Q: What is the target, and how does the starting design sit on it?

A: The target is a DUF2508 domain-containing protein from Eubacteriales: MMEAAAKRPPALQRVARALTEDRQERLDREACQVLPLEEQLRRCLAQMRQNQMCFDLETEPELIDALIYEYQAIQSRYRYYQRKARAQGLRAIL

The starting design is a 64-residue minibinder: MSKIIIEKDGYEVRAPGKDGKEYSLFFPKEMIKSAKEILSEEELQKKLIKMFEKRFEALEKILS

Backbone model:
């Protein structure tokens, strides 16, 4: 698509849940990369909302660390997709 | 130390880390919509800064 980088998928399905690589999961990651920008933005927003709710409730240090790293990755992707959407004149998502 | 930036699509809070990099947390407007309806702008910004600082303190602990 427009992505010039290696096809290492974005860290969308991070390793914290450790669903390592069966064929369907790989195909799902690849499909996420081709989804329209609107859907990518919507997914990032949902992930950010869920992350904040989990962070507010979480007390285990290692899980808190994971939530912090996850939010940083998600917001980076959100801002990338947001820039791309604006460049293409895409309507704001909700 | 913490700085809030208002953008079209949300609020960003940032602060410099000990490694010389600037860390930020972005709050999309859809994520804070309910809070904007209830809180004054001053109260909202204070809340976002507190949320950021809680995460920022934890992040610096991880990196140290």

All structures here, and every verdict on whether a mutation strengthens, weakens or maintains binding, come from computation rather than measurement.

The binder lies against a helical surface. Its third strand, through S24 and F26, makes backbone hydrogen bonds to target Y71, Q72 and Q75. Binder E7, D9 and E12 pair with target R79 and R86, while binder P28, E30 and M31 cover the area around target L45, M48 and R49. The binder's second helix runs past target Q52, F55 and I68. This design is the initial template, meaning the best so far, against which each mutant is compared.

Q: What happens with E12->F, L25->A, E30->K and R55->E together?

A: Predicted affinity is much lower, and no reliable pose emerges. In the template, E12 pairs with target R79, L25 and E30 rest against target Y71 and L45, and R55 hydrogen-bonds to target N51 and Q52. Charges are removed or reversed and a hydrophobic side chain shrinks, but their effects cannot be separated.

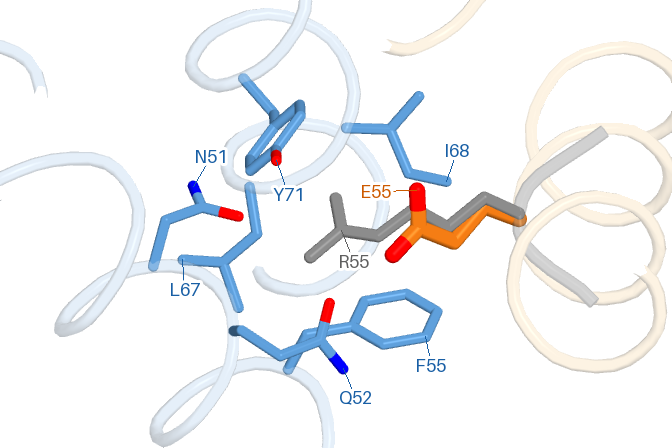
R55->E is overlaid on the template's pose near target N51, Q52 and F55, with the old side chain gray, the new one orange and target residues blue. Dashes in these pictures mark polar contacts in a single prediction; a bond that most other predictions lack is treated as absent in the text.

Q: What about F27->Y, in the third strand?

A: Predicted affinity is higher, and this mutant becomes the template. Phenylalanine only grazes target Y71, and tyrosine also brushes Q52. Its hydroxyl may suit that polar neighbor, but the contacts hardly explain the gain. Elsewhere, binder R55 and A58 meet target I68, while E12 and S24 lose their bonds.

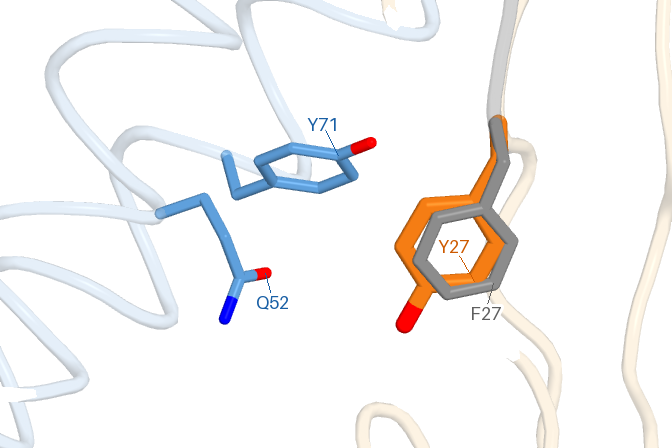
F27->Y is shown with target Q52 and Y71.

Q: And F26->Y, next door?

A: This raises predicted affinity and is carried forward. The residue keeps its backbone bonds and its place against target Y78 and R79, and adds a hydrogen bond to Q82, which binder D9 lets go. The hydroxyl probably extends the ring's reach without disturbing its fit.

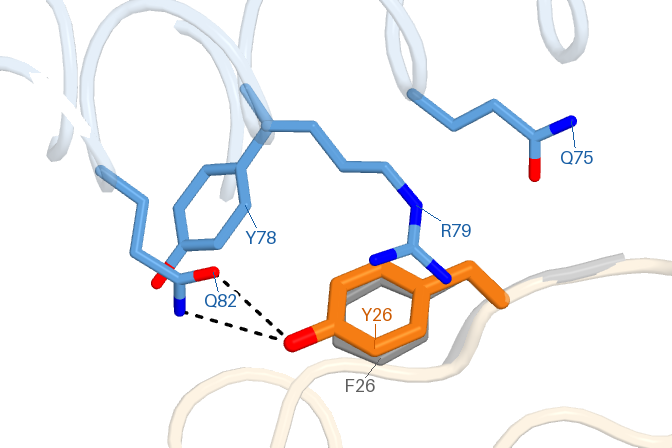
F26->Y is shown with target Y78, R79 and Q82.

Q: How does R55->V fare, in the second helix?

A: Predicted affinity falls sharply, leaving no dependable model of the complex. Arginine hydrogen-bonds to target N51 and lies along F55, I68 and Y71. Short, nonpolar valine presumably supplies neither the reach nor the bond.

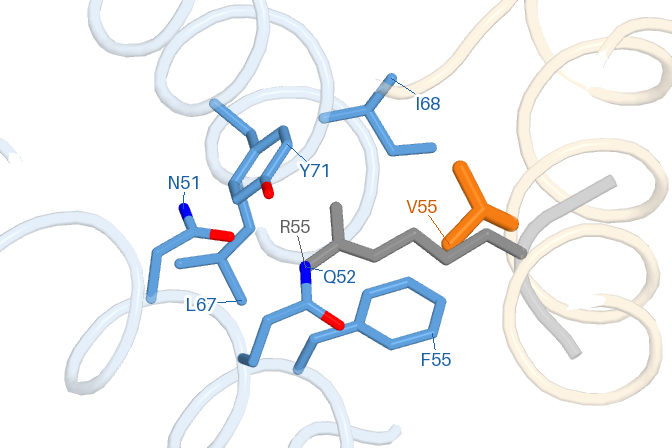
R55->V is shown with target N51, F55, I68 and Y71.

Q: What does K8->E do?

A: Predicted affinity is essentially unchanged, so the template stays. This loop lysine skims target R86, and glutamate forms a salt bridge with it. Water may compete for such a peripheral pair, leaving little net benefit.

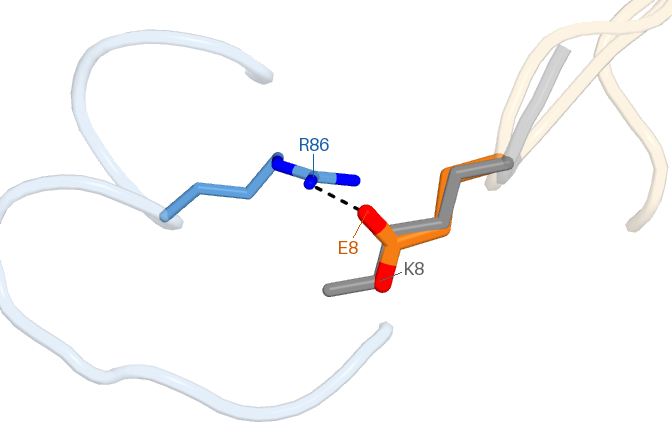
K8->E is shown with target R86.

Q: What about combining E30->Y, M31->F, R55->Q and L59->Y?

A: The combination has far lower predicted affinity and cannot be placed with confidence. Rings replace E30 and M31, which sit around target L45, M48 and R49, and L59, beside target Q72. Crowding is plausible, but the loss of R55 could also account for it.

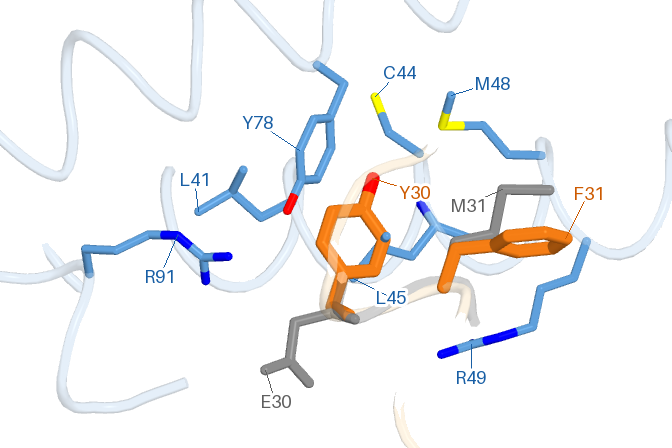
E30->Y and M31->F are overlaid on the template's pose near target L45, M48 and R49.

Q: And L25->S, Y26->N, M31->F and R55->Y?

A: Predicted affinity is much lower, with the pose uncertain. Small polar residues replace L25 and Y26, which cover target Y71 and Y78, while stiff rings replace flexible M31 and R55. Any of these could spoil the fit.

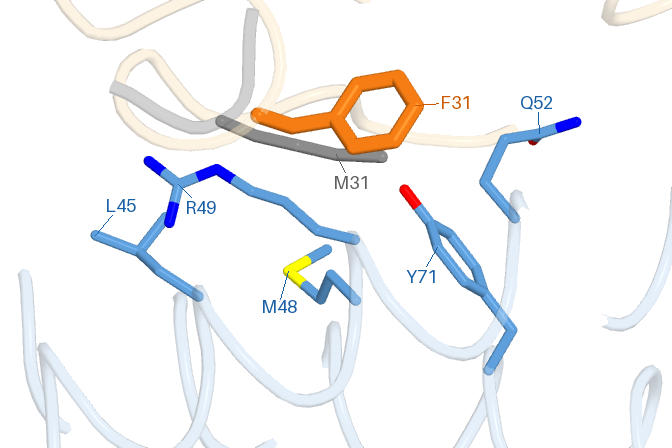
M31->F is overlaid on the template's pose near target M48, R49 and Y71.

Q: What comes of K54->E?

A: There is a large drop in predicted affinity. Lysine, in the second helix, only brushes target F55, but glutamate brings a negative charge close to target D56. Repulsion is the likely cause, and binder K61 also loses its salt bridge to target D65.

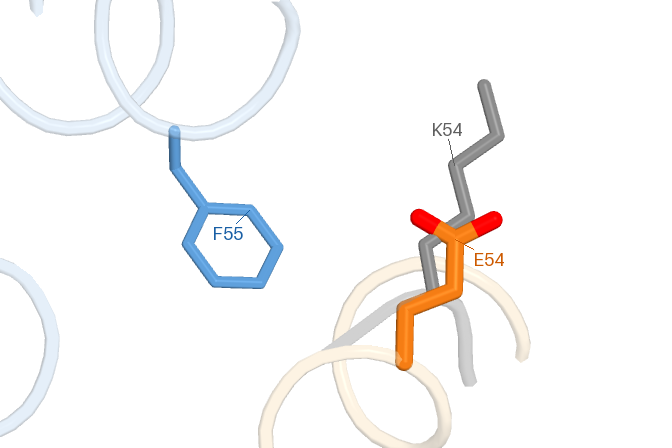
K54->E is shown with target F55.

Q: How about R55->M?

A: Predicted affinity is far lower. Methionine still lies against target F55, I68 and Y71, but the hydrogen bond to N51 disappears, and binder A58 and I62 leave target I68. Hydrophobic contact alone seems insufficient, which points to a role for arginine's charged, hydrogen-bonding tip.

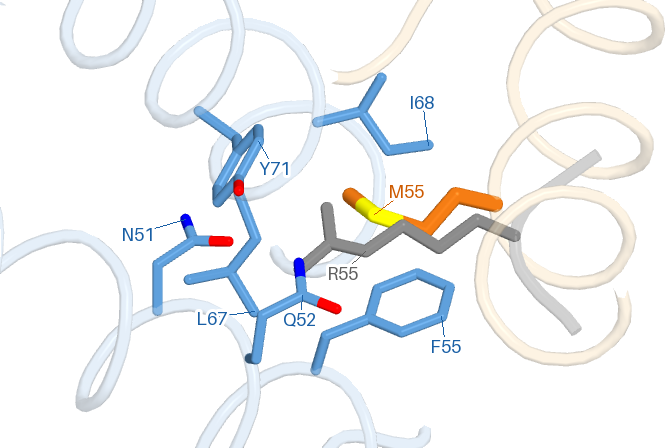
R55->M is shown with target N51, F55, I68 and Y71.

Q: What does Y26->Q do?

A: It lowers predicted affinity greatly. Glutamine keeps the backbone bonds, touches target Y78 and hydrogen-bonds to R79 and Q82. However, no ring now lies against target R79, which also loses its salt bridge to binder E7. A broad aromatic face appears to matter more here than polar bonding.

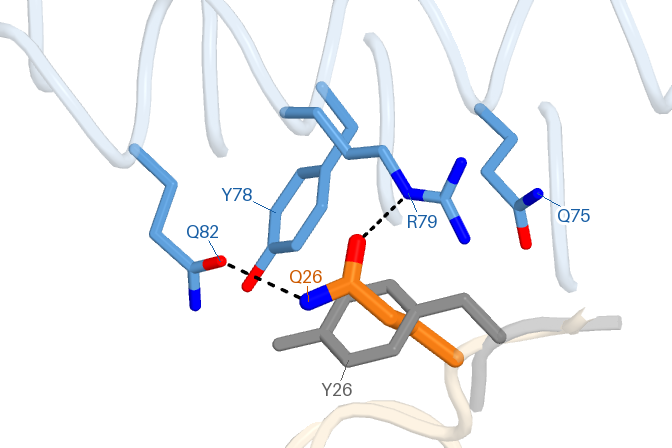
Y26->Q is shown with target Y78, R79 and Q82.

Q: And L59->V?

A: Predicted affinity is lower. Leucine rests against target Q72, whereas valine touches I68, and binder R55 and L63 lose their contacts with target I68 and Q72, respectively. The shorter, branched side chain may seat the second helix less well.

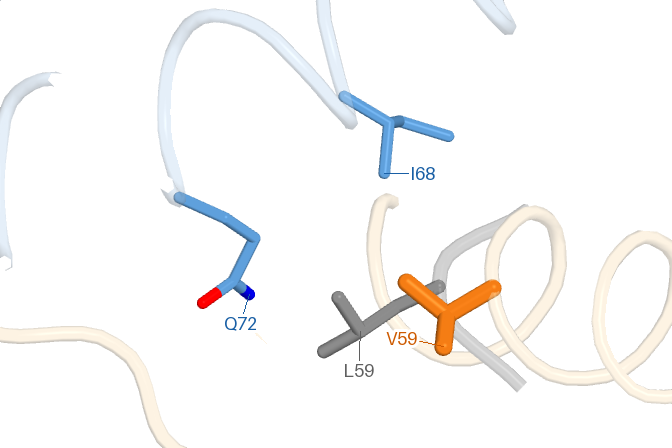
L59->V is shown with target I68 and Q72.

Q: What happens with E12->K, in the second strand?

A: Predicted affinity drops steeply. Glutamate has only a glancing contact with target R79, and lysine has no lasting contact at all. Charge acts at a distance, so a positive residue facing this arginine is probably unfavorable even without touching it.

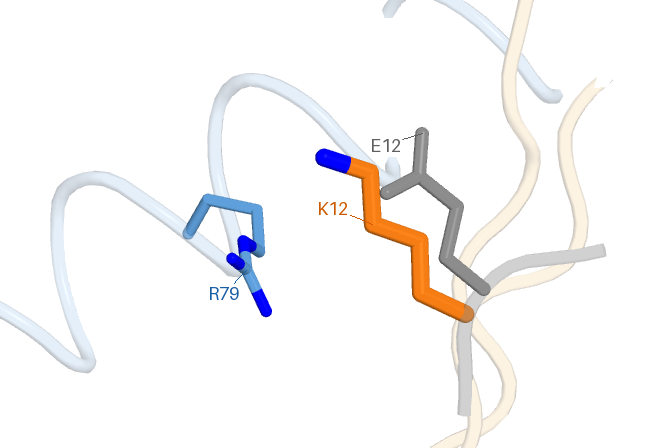
E12->K is shown with target R79.

Q: What about K8->E, Y26->F, E30->D and R55->F?

A: Together they give much lower predicted affinity and no trustworthy pose. K8->E is neutral alone, Y26->F removes the hydroxyl near target Q82, and E30->D shortens a side chain resting on target L45. Earlier substitutions make the loss of R55 a suspect, though it is not isolated here.

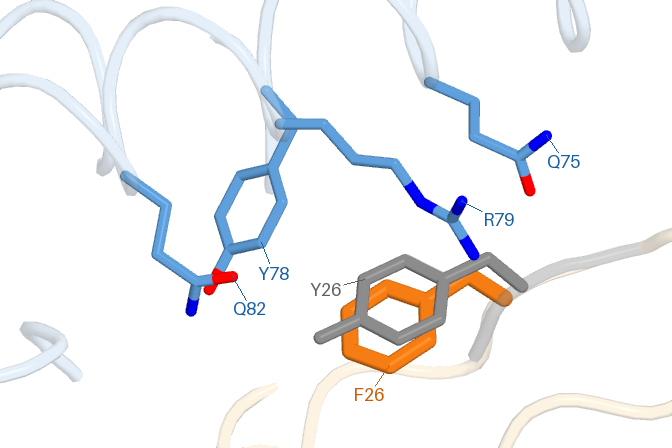
Y26->F is shown with target Y78, R79 and Q82.

Q: And G17->L, S24->T, L25->I and Y26->F?

A: Predicted affinity is higher, and this mutant takes over as the template. T24 makes backbone hydrogen bonds to target Q72 and Q75, which serine only grazes. I25 stays against target Y71, and F26 keeps Y78 and R79 while giving up the bond to Q82. L17 makes no stable target contact. Threonine and isoleucine, being beta-branched, may steady the strand, but no single mutation can take the credit.

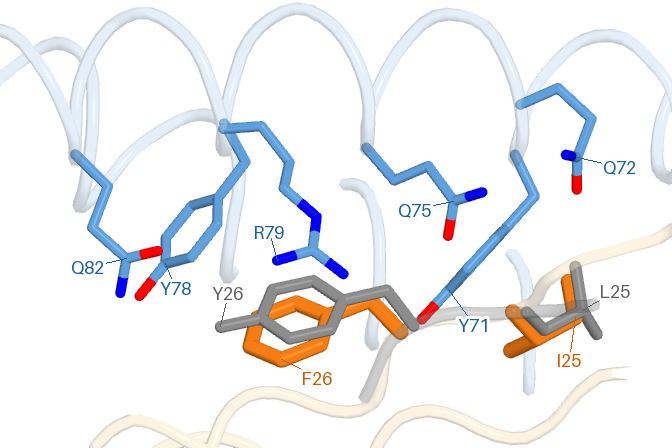
L25->I and Y26->F are shown with target Y71, Y78, R79 and Q82.

Q: How do I25->L, K54->F, R55->H and A58->N fare?

A: Predicted affinity is far lower, and the binder's placement is unresolved. I25->L is a modest change beside target Y71. The others all alter residues that surround target F55, and histidine probably cannot reproduce arginine's bonds to target N51 and Q52. Their separate effects are unknown.

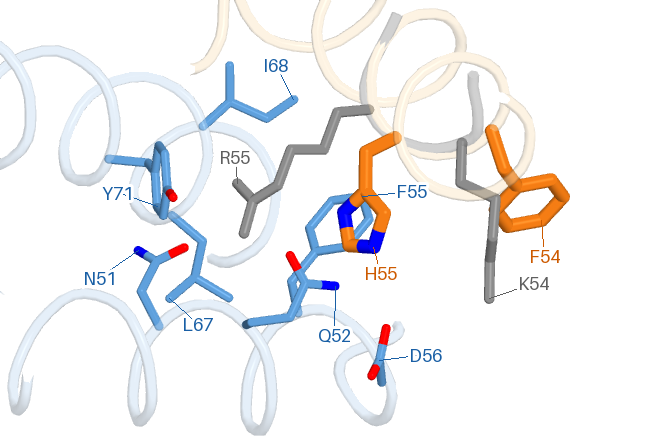
K54->F and R55->H are overlaid on the template's pose near target N51, Q52, F55 and D56.

Q: What does I25->R do?

A: The result is much lower predicted affinity. Arginine keeps the contact with target Y71 and adds hydrogen bonds to it and to Q52, but binder R55 loses its own bond to target Q52. The two arginines may compete, and burying a charge in a hydrophobic residue's place is likely costly.

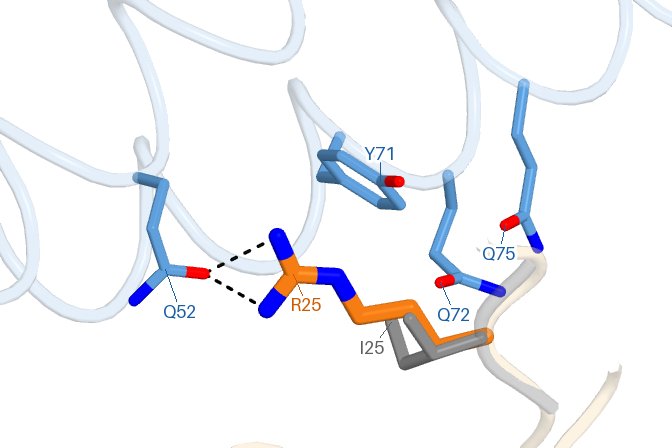
I25->R is shown with target Q52 and Y71.

Q: What about D9->E, I25->N, F26->V and I62->V?

A: Predicted affinity falls a long way. E9 keeps the salt bridge to target R86 but leaves Q82, and N25 still touches target Y71 while bonding to Q72. V26 meets target Q75 instead of Y78 and R79, and V62 loses target Y69. Reduced hydrophobic coverage is a plausible shared cause.

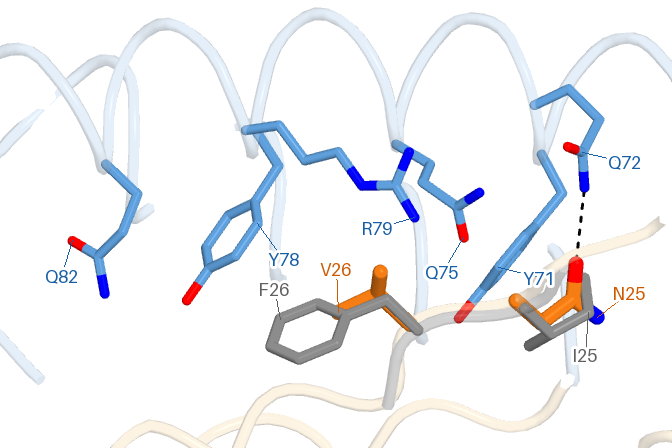
I25->N and F26->V are shown with target Y71, Q72, Y78 and R79.

Q: And L17->G, K21->G, T24->S and Y27->F?

A: Predicted affinity is much lower, which the contacts do little to explain. Positions 17 and 21 have no steady hold on the target, S24 retains the backbone bonds, and F27 loses only a faint touch on target Q52. Glycines may loosen the strands, and the mutant also undoes the favorable F27->Y.

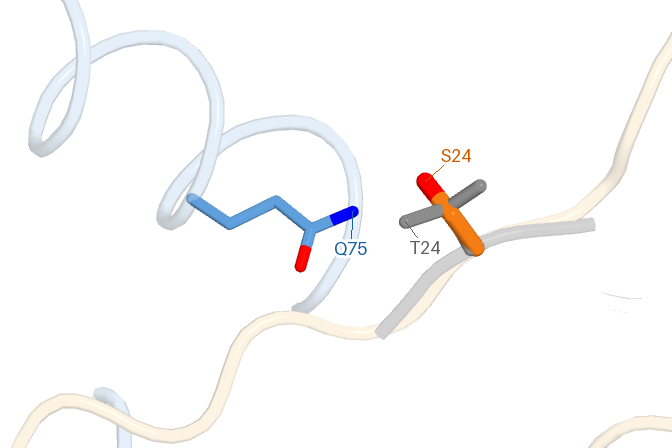
T24->S is shown with target Q75.

Q: What comes of F26->L, Y27->H, M31->A and A58->E?

A: They leave predicted affinity far lower, without a credible pose. The ring against target Y78 and R79 is gone, Y27 gives way to a smaller ring, and alanine cannot fill methionine's space by target M48. Glutamate also puts a charge beside target F55. Each could contribute.

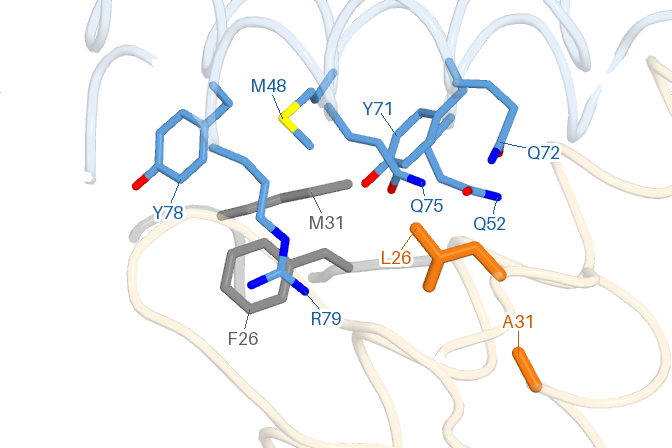
F26->L and M31->A are overlaid on the template's pose near target M48, Q52, Y78 and R79.

Q: Which design is best overall?

A: It carries G17->L, S24->T, L25->I and F27->Y, with position 26 back at phenylalanine. Its predicted affinity is much higher than the starting design's, and its interface is modelled with confidence.

Its sequence is: MSKIIIEKDGYEVRAPLKDGKEYTIFYPKEMIKSAKEILSEEELQKKLIKMFEKRFEALEKILS

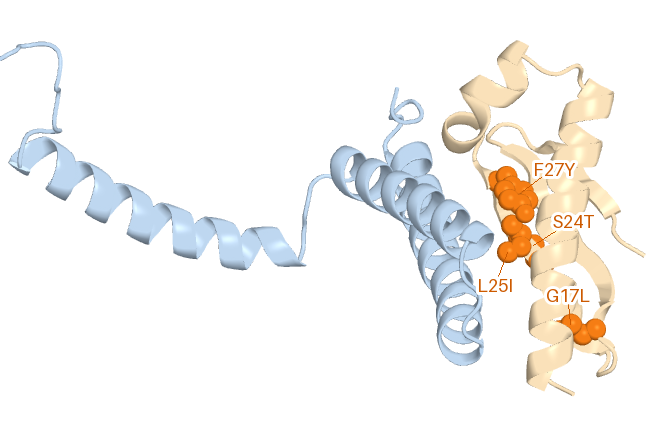
The final complex has the target in pale blue, the binder in pale orange and side chains that differ from the start as orange spheres.

Q: What does this target want from a binder?

A: The predictions favor a strand whose backbone bonds to target Y71, Q72 and Q75. It carries threonine at binder position 24, isoleucine or leucine at 25, an aromatic ring at 26 against target Y78 and R79, and tyrosine at 27. On the second helix they favor arginine at 55, reaching target N51 and Q52 beside F55 and Y71, and leucine over valine at 59. Acidic binder residues at 7, 9 and 12 complement target R79 and R86. Binder P28, E30 and M31 cover target L45, M48 and R49, though none is tested alone.

The predictions argue against replacing binder R55, losing the ring at 26, or placing a positive charge at 12 or 25 or a negative one at 54. An added hydrogen bond or salt bridge does not by itself mean higher predicted affinity, especially when it displaces a well-fitted hydrophobic side chain.